The target is a phage-like protein from Gammaproteobacteria: MTTQSNPGRITTGANGQPVIAGPWPSYRQFRDLPERERWVLYGHAKACRAALEDQGFVMAEDYHAFVKRVTEELDV

The starting design is a 77-residue minibinder: MSEAEREVERLIEEKAKKLPPSVRRLHKMMMAVFKGILIIDAEQNIEPMKRVFNRVNEEMAPVFEQMLKEEAEEANQ

The two are predicted to dock like this:
Amino acid sequence: MTTQSNPGRITTGANGQPVIAGPWPSYRQFRDLPERERWVLYGHAKACRAALEDQGFVMAEDYHAFVKRVTEELDV
Amino acid sequence: MSEAEREVERLIEEKAKKLPPSVRRLHKMMMAVFKGILIIDAEQNIEPMKRVFNRVNEEMAPVFEQMLKEEAEEANQ
């Protein structure tokens, strides 16, 4: 039996809005980058989330939890 | 590979070619993470994902510009 990971899925919320399920992809693989680049990746993550929300997507992961997790993963 | 996935990769590469080498690698790494999200919905309708892609690039442009400015200043130290 083959198991396949399925990062990020779009489902339909109770109000018909598109919902991106699950937590944002992990940034832990980037911890060994220079600090400046890690800050840029964090900024990019926020920009991506904001752009998705601007298009009407709803993030299942809470914004505060998202920020805390990504900053911890990137050590910023 | 789906047509939508191919288009997303094309957009990422086209933007990367326009970037200075010093930030191009970082752009590609950022977009590799973001690509997984973009592809999820692009098979149904790529237009919202193109708007998201363009908006993110607009938001990141001043960030890359600042990085290049600081890189030039560090080279002078």
């Amino acid at each position: 039996m083959t198991t396949q990971s399925n990062p990020g899925r779009i489902t339909t919320g109770a109000n018909g809005q598109p919902v991106i399920a699950g937590p944002w992809p992990s940034y832990r693989q980037f911890r060994d980058l220079p600090e400046r680049e890690r800050w840029v990746l964090y900024g990019h993550a926020k920009a991506c989330r904001a752009a998705l929300e601007d298009q009407g997507f709803v993030m299942a992961e809470d914004y505060h939890a998202f920020v805390k997790r990504v900053t911890e993963e990137l050590d910023v | 590979m789906s047509e939508a996935e191919r288009e997303v990769e094309r957009l990422i590469e086209e933007k990367a070619k326009k970037l200075p080498p010093s930030v191009r690698r970082l752009h590609k790494m950022m977009m590799a993470v973001f690509k997984g999200i973009l592809i999820i919905d692009a098979e149904q309708n790529i237009e919202p994902m193109k708007r998201v892609f363009n908006r993110v690039n607009e938001e990141m442009a001043p960030v890359f510009e600042q990085m290049l400015k600081e890189e030039a200043e560090e080279a002078n130290q």

The site centres on a helical stretch of the target from Arg36 to Gln55, with Val40, Leu41, His44, Ala47, Cys48, Ala51 and Leu52 facing the binder. Beside it lie the target's loop residues Trp24, Pro25, Tyr27, Phe30 and Phe57, and Ile10 on a strand. The binder covers this mostly nonpolar surface with its second and third helices. All structures and binding effects described here are computed predictions, not measurements. Each variant is made from the running best, initially the starting design, and compared with it.

M30G, in helix 2, gives a large predicted gain and becomes the running best. Met30 lies against the target's Leu41 and His44, which glycine hardly reaches. The neighbours rearrange: binder Met31 meets target His44, binder Phe34 trades that histidine for target Leu52, and binder Gln44 replaces Asp41 against target Ile10, while binder Met49 leaves target Phe57. The methionine probably crowds a spot where the helices need to approach closely.

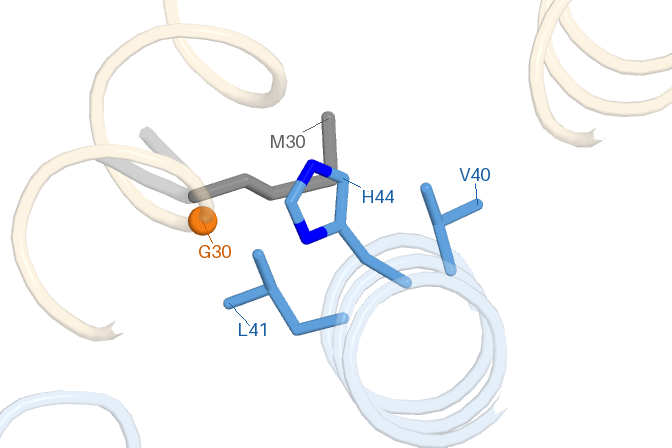
M30G near target Val40, Leu41 and His44, with the old side chain gray, the new residue orange and target residues blue. In every panel, a dashed line is a polar contact in that particular model; the description keeps to bonds found in a majority of the models.

With M67F, in helix 3, predicted binding is essentially unchanged. The ring rests on the target's Arg36, Glu37 and Val40, which methionine only grazes, but binder Arg55 loses its salt bridge to target Asp54. The effects may cancel, and Met67 stays.

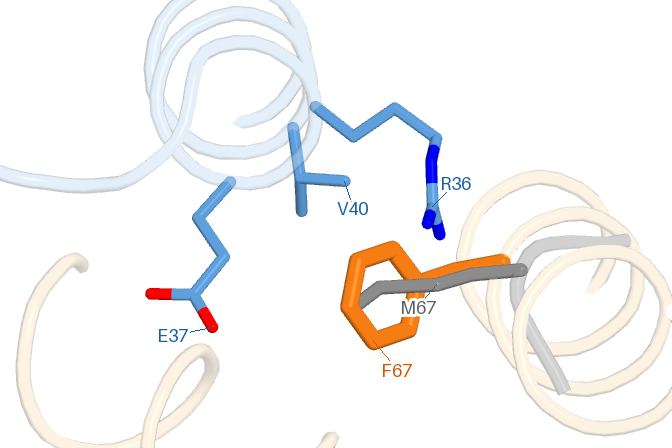
M67F beside target Arg36, Glu37 and Val40.

K15E, in helix 1, is predicted to destabilize the complex greatly. Neither side chain has a steady contact with the target, and the small shifts elsewhere do not explain the loss. Reversing the charge might disturb the binder's own fold or its electrostatics.

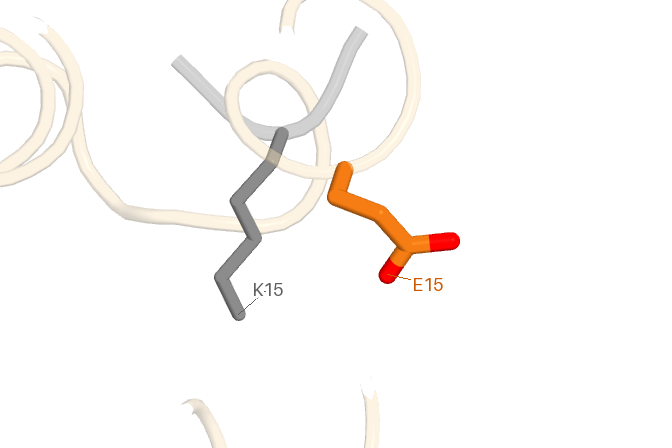
K15E, with no target residue close enough to draw.

V33Y, in helix 2, reduces predicted binding. Valine fits among the target's Pro25, Tyr27 and Phe30. Tyrosine reaches target Trp24 and hydrogen-bonds to target Arg69, but gives up Phe30. The long aromatic side chain seems to suit this hollow less well, despite its new bond.

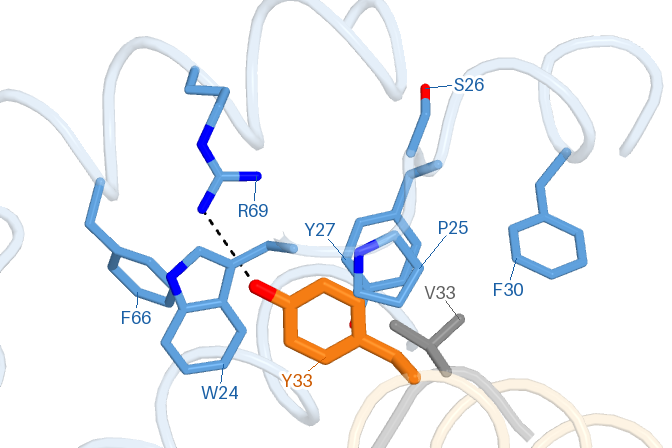
V33Y among target Trp24, Pro25, Tyr27, Phe30 and Arg69.

M60V, in helix 3, leaves predicted binding about the same. Valine keeps the contact with target His44 and adds Ala47, and binder His27 gains a hydrogen bond to His44. Binder Arg51, however, lets go of target Gln55. It looks like an even exchange, and Met60 is retained.

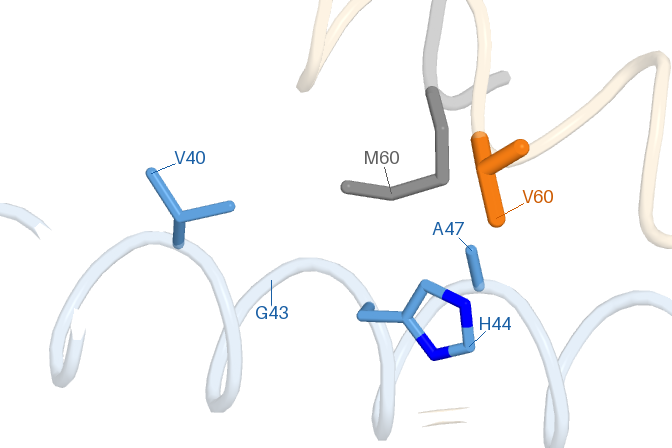
M60V near target Val40, Gly43, His44 and Ala47.

E7K, in helix 1, brings a predicted loss. Neither residue engages the target steadily. Binder Gln44 parts from target Ile10, but that distant change offers little explanation.

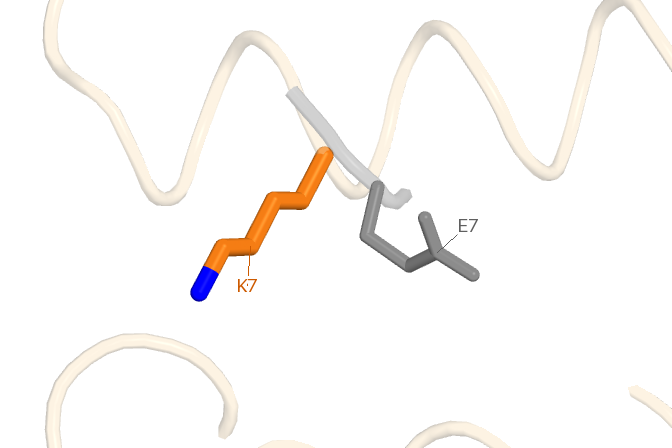
E7K, with no target residue within drawing distance.

Predicted binding holds level with I40D, in helix 2. Isoleucine touches the target's Pro7, Gly8 and Ile10, while aspartate keeps only Ile10. Tolerance of a charge suggests a partly exposed rim position. The replacement is not kept.

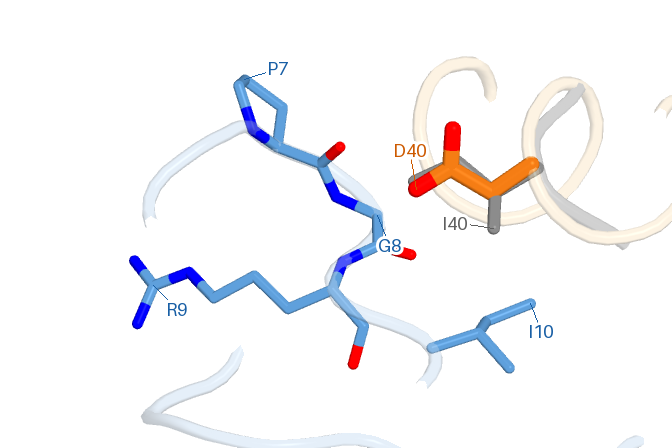
I40D alongside target Pro7, Gly8, Arg9 and Ile10.

G30H produces a large predicted loss. The variant cannot be placed reliably on the target, so there are no new contacts to interpret. As with methionine, a bulky side chain probably lacks room opposite the target's Leu41 and His44.

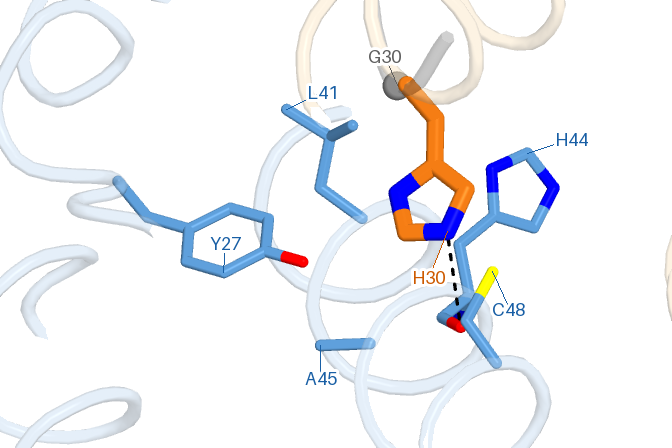
G30H with target Tyr27, Leu41, His44 and Cys48.

Q44F, in helix 2, makes no clear difference to predicted binding. Phenylalanine keeps glutamine's contact with target Ile10 and adds Phe57. At the other end of the site, binder Met67 gains contacts while binder Glu74 loses its salt bridge to target Arg36. The changes may offset each other, and Gln44 remains.

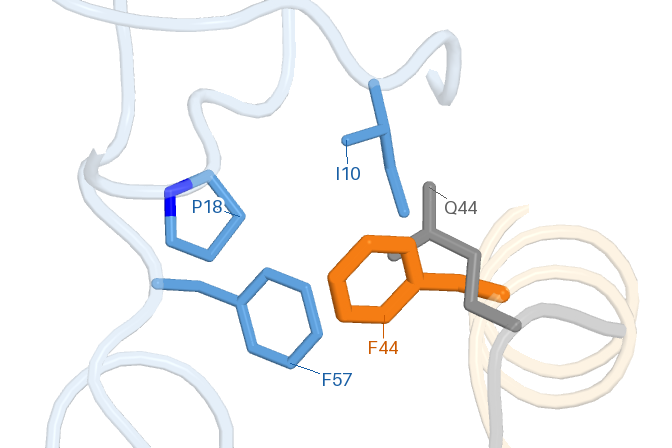
Q44F near target Ile10, Pro18 and Phe57.

With G30D, predicted binding is sharply reduced. Unlike glycine, aspartate hydrogen-bonds to the target's Tyr27 and His44 and touches Cys48. But the binder shifts, and its Met31, Asp41 and Gln44 lose their respective contacts with target His44, Phe57 and Ile10. Glycine outperforms all three larger residues here, which points to limited space; burying a carboxylate probably adds to the cost.

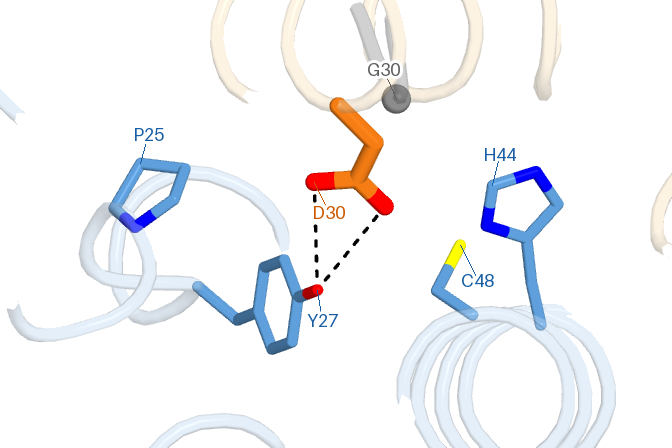
G30D with target Pro25, Tyr27, His44 and Cys48, the old binder laid onto the new pose.

H27S, in helix 2, is predicted to destabilize the complex. Both residues only brush target His44, so direct contacts do not account for the result. Serine's weaker preference for helices may contribute.

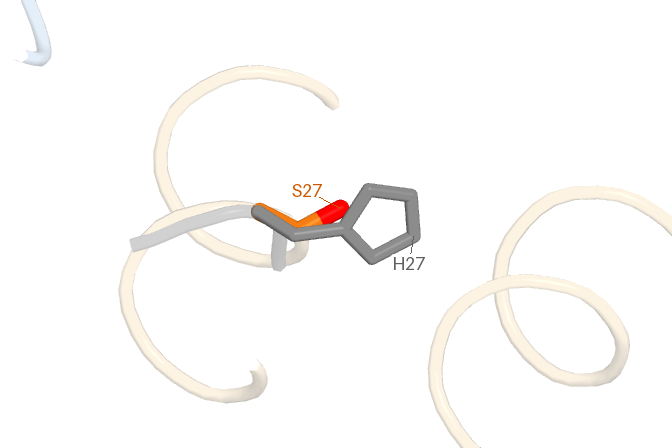
H27S, with no target residue near enough to show.

R55Y, in helix 3, causes a large predicted loss. Arginine lays its stem against target Ala51 and forms a salt bridge with target Asp54. Tyrosine cannot supply that charge, a plausible cause, although the variant yields no dependable pose in which to check it.

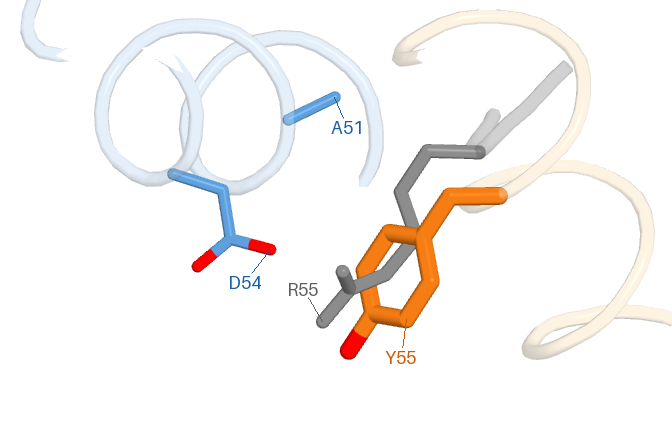
R55Y laid onto the earlier design's pose, beside target Ala51 and Asp54.

For V33I, predicted binding is effectively unchanged, and valine stays. Isoleucine meets the same target residues, Pro25, Tyr27 and Phe30. Taken with the tyrosine result, this suggests that the hollow prefers a compact, branched side chain but has room for one more carbon.

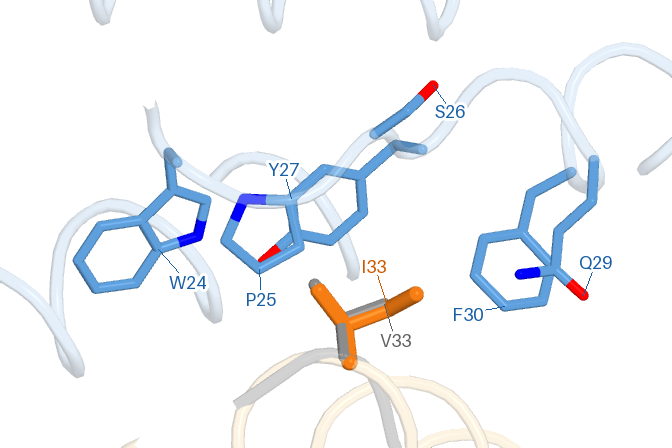
V33I among target Pro25, Tyr27, Phe30 and their neighbours.

E59L, in helix 3, improves predicted binding and joins M30G in the running best. Both side chains rest on target Ala47, so the gain comes without a new partner. Leucine is probably the better match for alanine's methyl group, covering it without having to strip water from a charge.

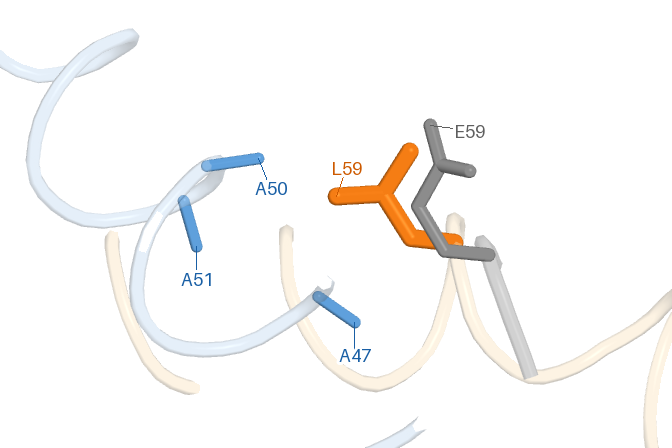
E59L facing target Ala47, Ala50 and Ala51.

D41I, in helix 2, is predicted to stabilize the complex and is also carried forward. In the preceding design, aspartate touches only target Phe57; isoleucine spans both Phe57 and Ile10. These nonpolar side chains offer a carboxylate no good partner, so a branched hydrocarbon likely fills the space between them more favorably.

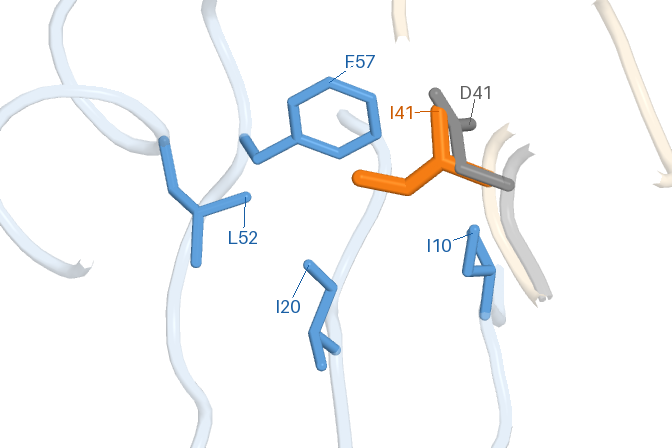
D41I among target Ile10, Ile20, Leu52 and Phe57.

F64Y, in helix 3, has no clear effect on predicted binding and is not kept. Either ring leans on target Val40, and the added hydroxyl finds no hydrogen-bond partner on the target.

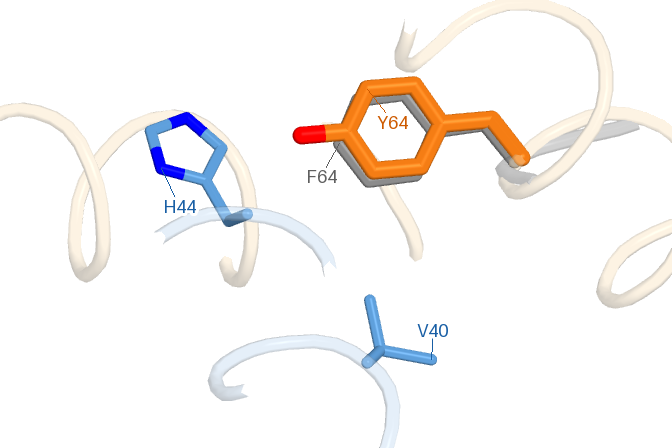
F64Y beside target Val40 and His44.

V52K, in helix 3, greatly reduces predicted binding. Valine nestles among the target's Ala51, Leu52, Gln55 and Phe57. Lysine loses Ala51 and hydrogen-bonds to Gln55, while binder Arg51 loses both its bond and its packing there. One hydrogen bond thus replaces another, probably at the price of pushing a long, charged side chain into a mostly nonpolar recess.

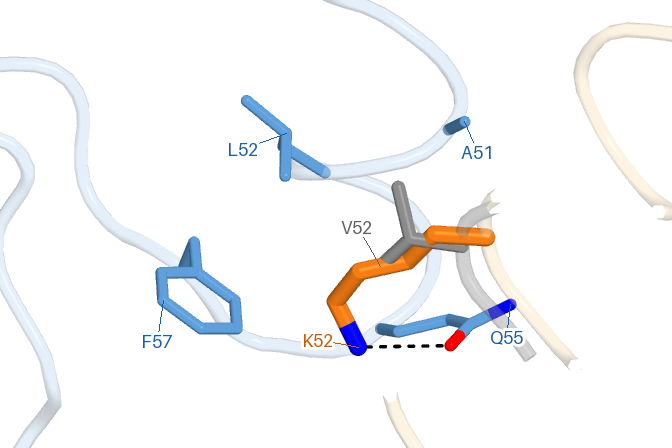
V52K among target Ala51, Leu52, Gln55 and Phe57.

M31S, in helix 2, leaves predicted binding much as it is. Serine largely gives up methionine's contact with target His44, while binder Met60 picks up target Gly43. Met31 stays, though its contact appears dispensable and so is unlikely to be the main source of the predicted gain from M30G.

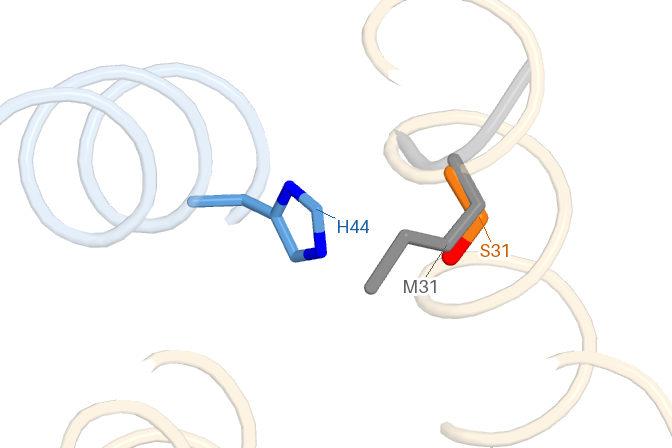
M31S next to target His44.

With M29A, in helix 2, predicted binding is about unchanged, and the running best stands. Methionine reaches the target's Phe30 and Leu33, whereas alanine touches Phe30 and Leu41. A small nonpolar group appears to suffice here.

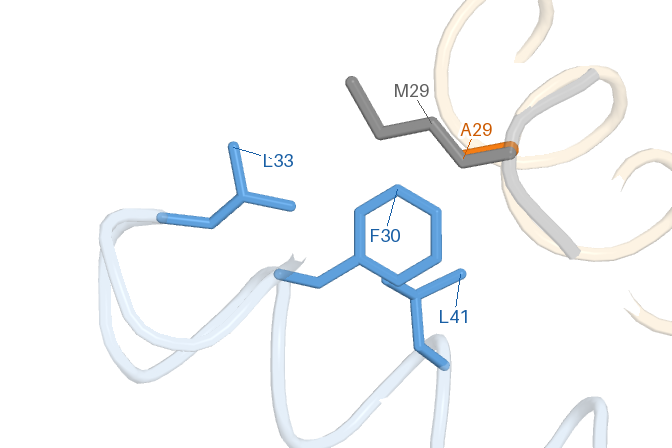
M29A near target Phe30, Leu33 and Leu41.

The best design overall combines M30G, E59L and D41I, for a large predicted gain over the start and a confidently modelled interface: MSEAEREVERLIEEKAKKLPPSVRRLHKMGMAVFKGILIIIAEQNIEPMKRVFNRVNELMAPVFEQMLKEEAEEANQ

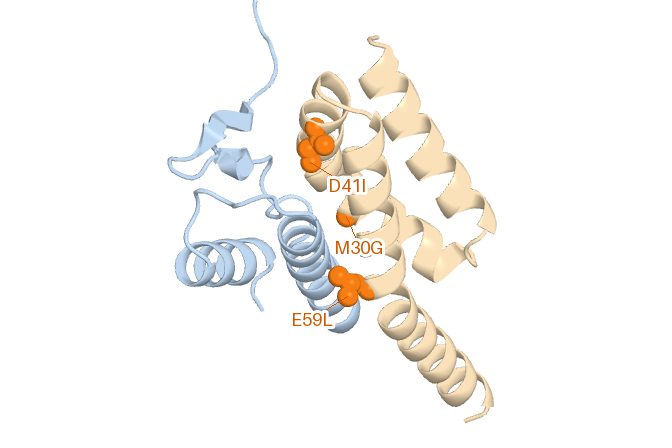
The whole final complex, with the target pale blue, the binder pale orange and the changes M30G, D41I and E59L as orange spheres.

The predictions favor a binder that brings two helices close to this target and matches its nonpolar surface. On helix 2, that means glycine at position 30, opposite target Leu41 and His44; valine or isoleucine at 33, against target Pro25, Tyr27 and Phe30; and isoleucine at 41, between target Ile10 and Phe57. On helix 3, they favor compact, nonpolar valine at 52, leucine at 59 over target Ala47, and arginine at 55 to pair with target Asp54. Binder Leu26, Phe34, Ile37 and Val56 extend the modelled core, and salt bridges to target Arg36 and Glu37 border it, though no variant tests these directly.

Binder positions 29, 31, 40, 44, 60, 64 and 67 each tolerate the one replacement tried, without predicted benefit. His27, Glu7 and Lys15 are best kept in the binder despite having little or no target contact. The predictions argue against bulk or charge at 30, tyrosine at 33 or 55, and charged side chains at 41, 52 and 59. Where the fit is close and nonpolar, they favor preserving it over adding a hydrogen bond.